Side-chain substitutions in a minibinder against a DUF2384 domain-containing protein

The site on the target, a DUF2384 domain-containing protein, posed a problem of mixed chemistry. Aromatic and aliphatic side chains lay among acidic residues and stretches of loop, so a binder had to cover nonpolar surface while accommodating charges and backbone polar groups. All structures and outcomes were computed rather than measured, with each effect resting on a model's assessment of the interface.

Target sequence: MATALKLFETKNGEFSYDWNDDKRSYLLIKLVREGIPYSDFAKVLNASSFSSQEWANFLNISVRTLERHREENKIFRQEQSERILSIFQLLNYGKSVFGTNEDFFEWLGSESIALGGIKPKELLDTSIGIHMVKDELGRLEHGVLA

Starting binder, a helical chain of 64 residues: MSFYEIEKVVEDLVEELKAAGDYEKAKKVFNRFASVEGLKYIKRLHKEGLSKEEIKKVLLELVQ

Computed backbone of the complex, before any changes:
Amino acid sequence: MATALKLFETKNGEFSYDWNDDKRSYLLIKLVREGIPYSDFAKVLNASSFSSQEWANFLNISVRTLERHREENKIFRQEQSERILSIFQLLNYGKSVFGTNEDFFEWLGSESIALGGIKPKELLDTSIGIHMVKDELGRLEHGVLA
Amino acid sequence: MSFYEIEKVVEDLVEELKAAGDYEKAKKVFNRFASVEGLKYIKRLHKEGLSKEEIKKVLLELVQ
């Protein structure tokens, strides 16, 4: 099942940013309820600059639990699966805003004045924190509004 | 220069303008340069060799 990554691609290989795409939202809900196997998560992990330890923290599991998922190709629980997809969506959006993963991940690892002096990656362990980072990316993307 | 330091350039300039009573220019600087385009522009100026103070001067000239 490599379908999670393809939900965000267009026919031309571009990712979609349409927040009102109800069909994709229902497909994501369905995928979250079924659960993500480690083999699909591994693609997200390898596409990110986050370590396995950082991912374990984002998912609220131990590194050892994450390693057991790898060894057995286990399916993540709904809660973890939703977190994986939420962060993957955020990574795709942030890359598009900054233009490169290099700039985006540098920003994720730098204290942000707009976010109260914390590093944006420190917010990825909660749904509220992920939403805050998403909102800040939206502000950065749109620039000055007259 | 890190993104924190780049944000700090914009923040410091905004605060300097507010302290001088120039709230309209402070608003223009923030609105124009506190975006990803603004931050990347500042990053580019630094890469070209401009100091923090030289960058502030450029930003001020751009908003008049």
């Amino acid at each position: 099942m490599a379908t999670a990554l393809k939900l965000f691609e267009t026919k031309n290989g571009e990712f979609s940013y349409d927040w009102n795409d109800d069909k994709r939202s229902y497909l994501l809900i369905k995928l979250v309820r079924e659960g993500i196997p480690y083999s699909d998560f591994a693609k997200v992990l390898n596409a990110s600059s986050f370590s396995s330890q950082e991912w374990a923290n984002f998912l609220n599991i131990s590194v050892r639990t994450l390693e057991r998922h790898r060894e057995e190709n286990k399916i993540f629980r709904q809660e973890q699966s939703e977190r994986i997809l939420s962060i993957f969506q955020l990574l795709n959006y942030g890359k598009s805003v900054f233009g490169t993963n290099e700039d985006f991940f540098e920003w994720l690892g730098s204290e942000s004045i707009a976010l109260g002096g914390i590093k944006p990656k420190e917010l990825l362990d909660t749904s509220i924190g992920i939403h805050m980072v998403k909102d800040e990316l939206g502000r950065l993307e749109h620039g000055v509004l007259a | 220069m890190s993104f924190y330091e780049i944000e700090k350039v914009v923040e410091d300039l905004v605060e300097e303008l507010k302290a001088a009573g120039d709230y309209e220019k402070a608003k223009k600087v923030f609105n124009r340069f506190a975006s990803v385009e603004g931050l990347k522009y500042i990053k580019r100026l630094h890469k070209e060799g401009l100091s923090k103070e030289e960058i502030k001067k450029v930003l001020l000239e751009l908003v008049q």

Each variant was compared with the parent, meaning the best design at that point.

Substituting V to S at position 36, in binder helix 3, did essentially nothing to predicted binding, and the parent was kept. Like valine, serine lay against target V97, F98 and L140 and shared a backbone hydrogen bond with L140. Its added hydrogen bond to the V97 backbone may have offset the smaller nonpolar surface.

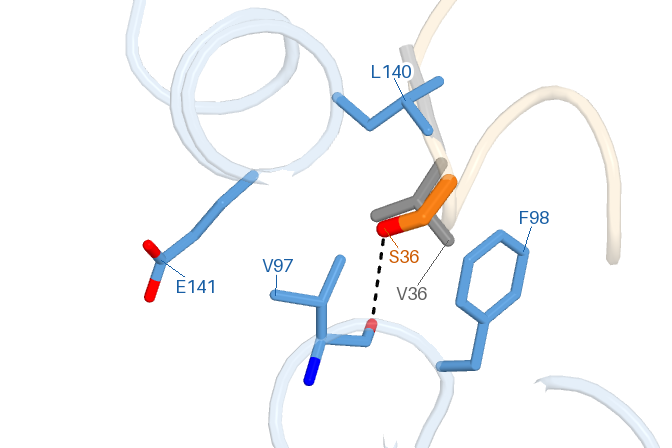
V to S at position 36, with the old side chain gray, the new one orange, and target V97, F98 and L140 blue. Each close-up shows one of several predicted models, with close polar atoms joined by dashes; only those that persist from model to model count as bonds in the text.

When the binder took on V to Y at position 36, its predicted engagement was severely impaired, and valine stayed. The variant could not be placed reliably on the target. The space beside target V97, F98 and L140, which had accepted valine and serine, was probably too tight for a phenol ring.

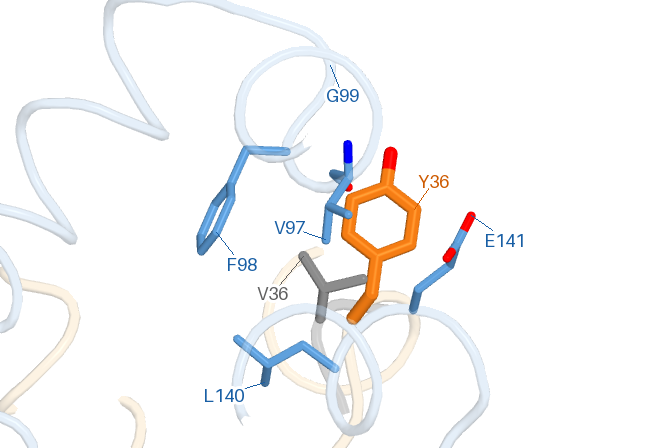
V to Y at position 36, beside target V97, F98 and L140.

Following F to G at position 3, in helix 1, together with V to L at position 36, the binder was expected to bind far less tightly, and neither was retained. No dependable pose emerged. Glycine removed a ring that had rested against target F98, D103, E106 and W107, while leucine added bulk near V97 and L140, but this variant could not separate the effects.

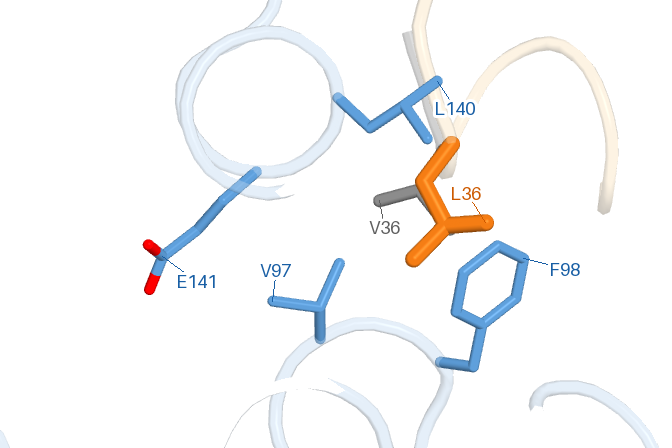
V to L at position 36, overlaid on the parent's pose near target V97, F98 and L140.

Substituting Y to N at position 4, in helix 1, sharply reduced predicted binding and was rejected. Tyrosine had covered E111 and I113 in a target loop. The variant's placement was uncertain, but a short polar amide would plausibly be a poor replacement for that broad ring.

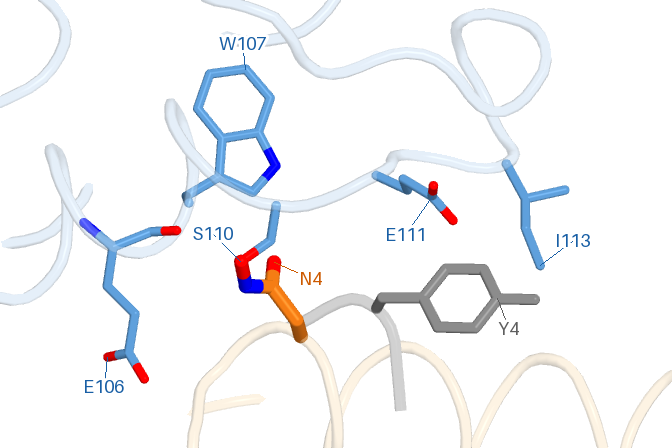
Y to N at position 4, near target E111 and I113.

With S to T at position 35, in the loop before helix 3, modelled engagement was enhanced, and this variant became the parent. Both residues only grazed target L140 and G143, although binder K40 gained contact with target F98. The branched threonine may have steadied the loop, since its own contacts did not explain the gain.

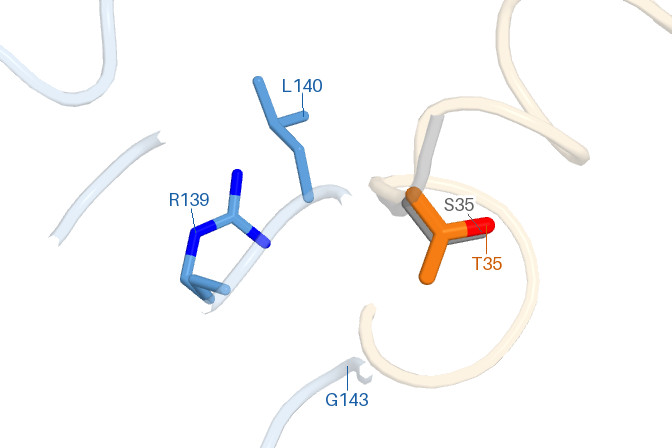
S to T at position 35, near target R139, L140 and G143.

After K to E at position 27, in helix 2, the binder was predicted to bind about as tightly as the parent, which was kept. Neither residue held a persistent contact with the target, consistent with the indifference to charge reversal.

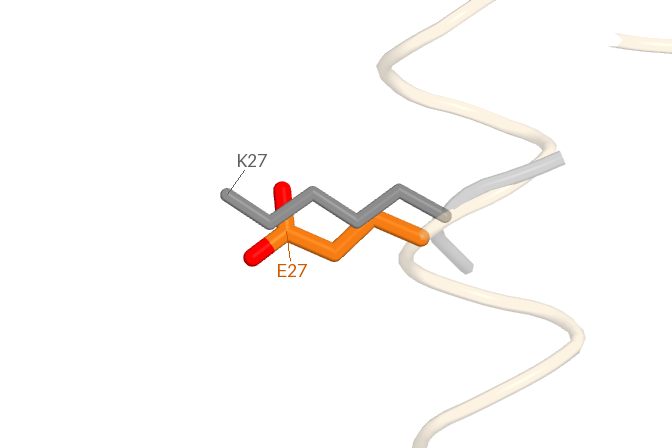
K to E at position 27, with no target residue close enough to draw.

Substituting F to G at position 3 alone greatly reduced computed binding and was discarded. Without the ring against target F98, D103, E106 and W107, the binder had no well-defined pose. This loss could have sufficed to explain the earlier double substitution, leaving the effect of leucine at position 36 unknown.

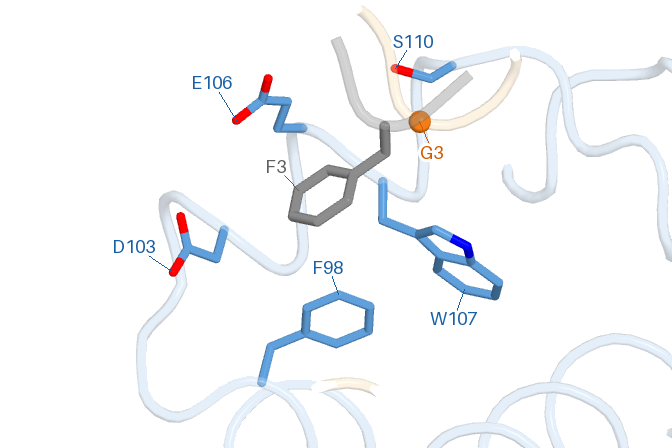
F to G at position 3, beside target F98, D103, E106 and W107.

When the binder carried E to S at position 7, in helix 1, its predicted engagement was impaired, so glutamate remained. It had hydrogen-bonded to the backbone of target I113 and A114 and leaned on I113. Serine merely brushed I113 and was apparently too short to make those bonds.

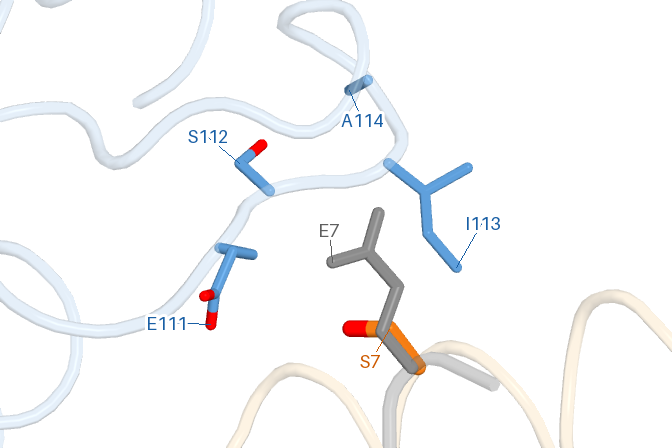
E to S at position 7, near target S112, I113 and A114.

Following E to R at position 7, the binder was expected to bind much less tightly, and the parent stood. No reliable arrangement was found. A carboxylate can accept hydrogen bonds from backbone NH groups, whereas arginine is a bulkier donor, probably ill suited to the target loop at I113 and A114.

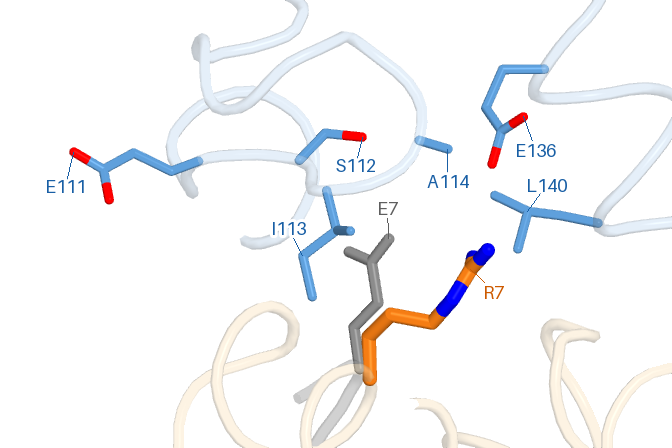
E to R at position 7, near target I113, A114 and E136.

Substituting E to Y at position 11, in helix 1, improved predicted binding and was carried forward. Both residues lay against target I113, but an aromatic face probably suited that aliphatic side chain better than a charged group did. Binder E7 also gained contact with target S112.

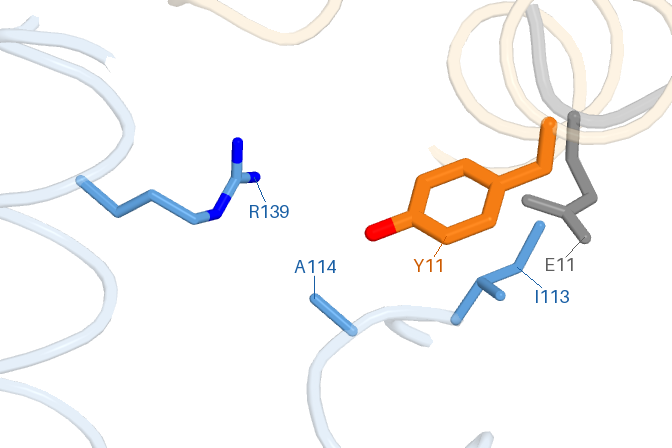
E to Y at position 11, near target I113, A114 and R139.

With I to A at position 6, in helix 1, and K to S at position 25, in helix 2, modelled engagement was enhanced, and both entered the parent. Neither position touched the target consistently before or after, although binder N31 now settled against target V144. An indirect adjustment of the helices was possible, and neither substitution could be credited individually.

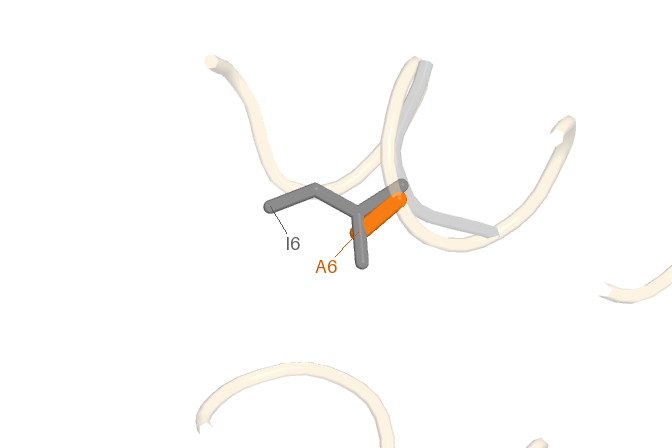
I to A at position 6, with no target residue close enough to draw.

After Y to W at position 4 and E to D at position 7, the binder was predicted to bind far less tightly, and both were dropped. Tryptophan kept contact with target E111 but lost I113. Aspartate, one methylene shorter than glutamate, still touched target I113 but lacked the hydrogen bonds to the loop backbone. Binder N31 also parted from target V144. Either substitution could have been responsible.

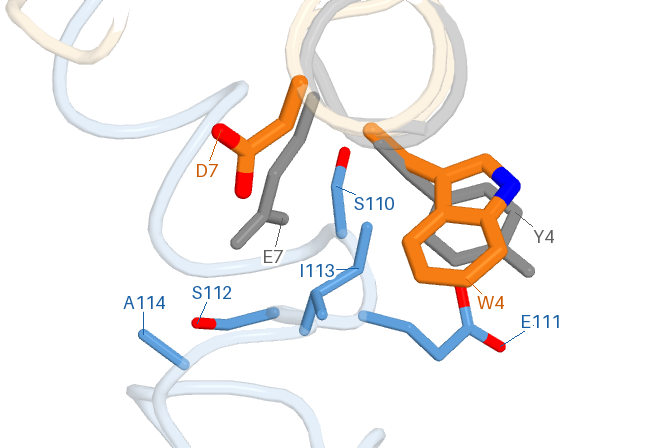
Y to W at position 4 and E to D at position 7, near target E111, I113 and A114.

Substituting F to I at position 30, in helix 2, reduced computed binding and was not kept. Phenylalanine had rested on target V144, which isoleucine scarcely reached, and the hydrogen bond from the binder's A34 backbone to target R139 disappeared. The ring's reach probably helped seat this end of the helix.

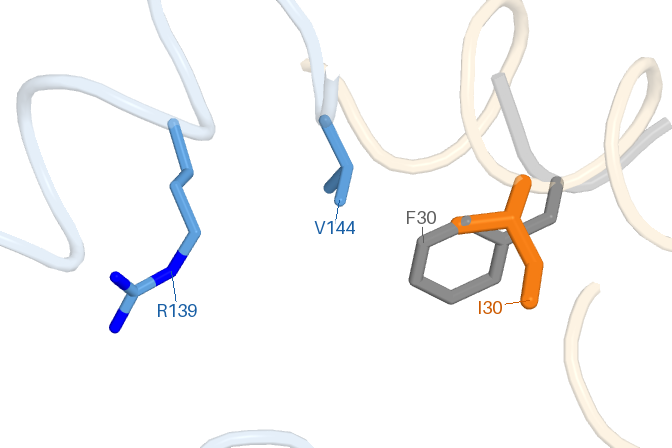
F to I at position 30, near target R139 and V144.

When the binder took on F to H at position 3 and Y to W at position 4, its predicted engagement was strongly impaired, and the parent was retained. Histidine met target F98 and W107 but no longer D103 or E106, while tryptophan kept I113 and lost E111. Binder K40 lost its hydrogen bond to the target F98 backbone, and binder K43 its salt bridge to target E106. A new contact between binder F30 and target R139 evidently did not compensate. Tryptophan was never tested alone, so its share remained unresolved.

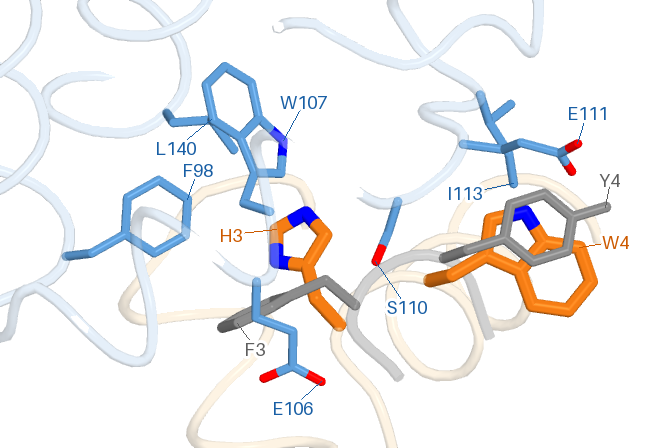
F to H at position 3 and Y to W at position 4, near target F98, W107, E111 and I113.

Following K to L at position 27 and L to F at position 39, in helix 3, the binder was expected to bind about as tightly as the parent, and neither was adopted. Position 27 gave up a contact that lysine had by then formed with target A146, while phenylalanine met target L140 more fully than leucine had. These effects may have cancelled, or both may have been small.

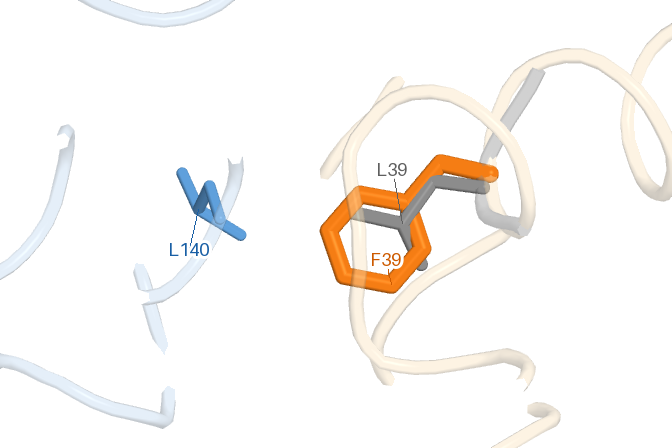
L to F at position 39, beside target L140.

Substituting T to Y at position 35 greatly reduced predicted binding, and threonine stayed. Tyrosine made fuller contact with target L140 and G143, so the contacts did not account for the loss. A large ring may have strained a loop that accommodated serine and threonine.

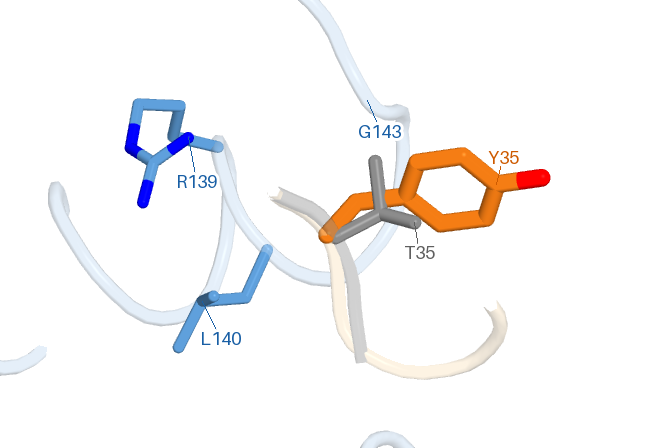
T to Y at position 35, near target R139, L140 and G143.

With F to Y at position 3, modelled engagement was preserved, and the parent was unchanged. Tyrosine reproduced the contacts with target F98, D103, E106 and W107, suggesting that the shared six-membered ring mattered and the hydroxyl was simply tolerated.

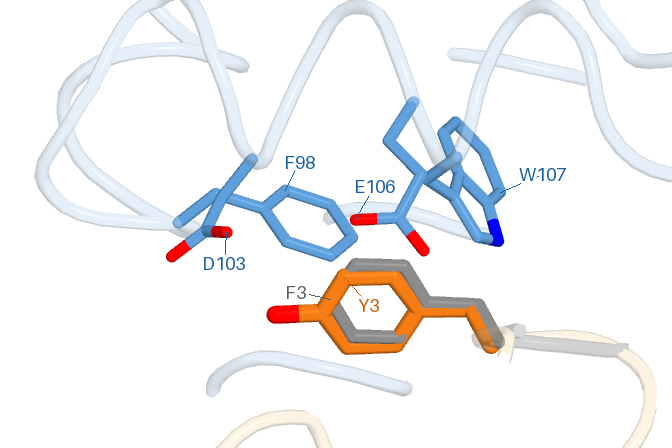
F to Y at position 3, beside target F98, D103, E106 and W107.

After N to D at position 31, in helix 2, the binder was predicted to bind about as tightly as the parent, and asparagine was kept. Both similarly shaped side chains lay against target V144, a contact that seemed insensitive to the added charge.

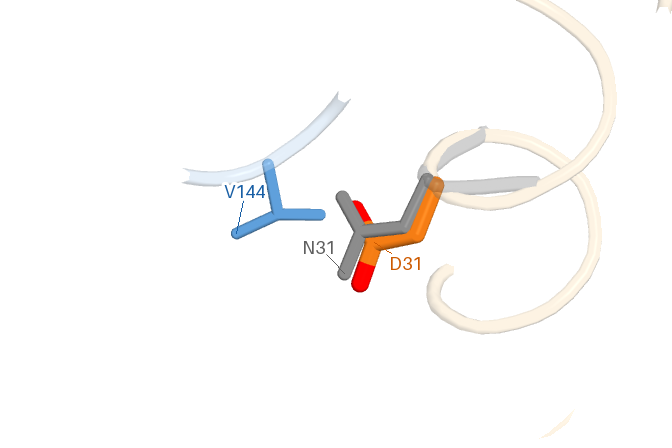
N to D at position 31, beside target V144.

The best design overall combined S to T at position 35, E to Y at position 11, I to A at position 6 and K to S at position 25. Its predicted binding was far better than that of the starting binder, and its interface was modelled with confidence.

Final sequence: MSFYEAEKVVYDLVEELKAAGDYESAKKVFNRFATVEGLKYIKRLHKEGLSKEEIKKVLLELVQ

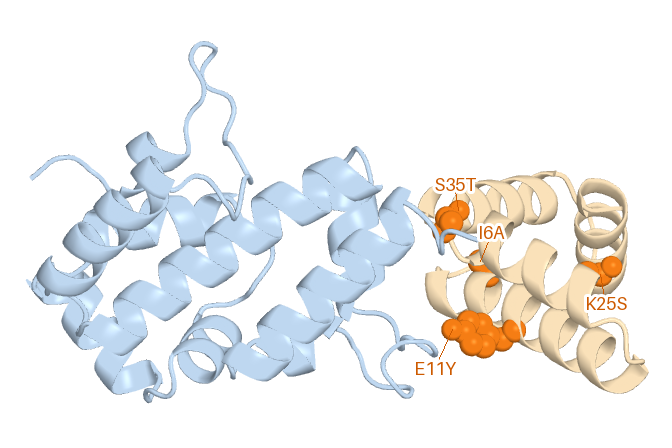
The final complex, with the target pale blue, the binder pale orange and side chains that differ from the start as orange spheres.

The predictions favored a binder whose first helix presented phenylalanine or tyrosine at position 3 to target F98 and W107, and tyrosines at positions 4 and 11 to target I113. Between them, glutamate at position 7 appeared to offer the length and acceptor chemistry for the backbone of target I113 and A114. Elsewhere they favored phenylalanine at position 30 against target V144, threonine at loop position 35, and compact valine or serine at position 36 against target V97, F98 and L140. Alanine at position 6 and serine at position 25 were supported only as a pair. Binder K40 and K43 formed salt bridges with target D103 and E106, respectively, but were never varied, while positions 27, 31 and 39 tolerated the substitutions tried. The predictions disfavored removing the rings at positions 3, 4 or 30, placing serine or arginine at position 7, and introducing a bulky tyrosine at position 35 or 36.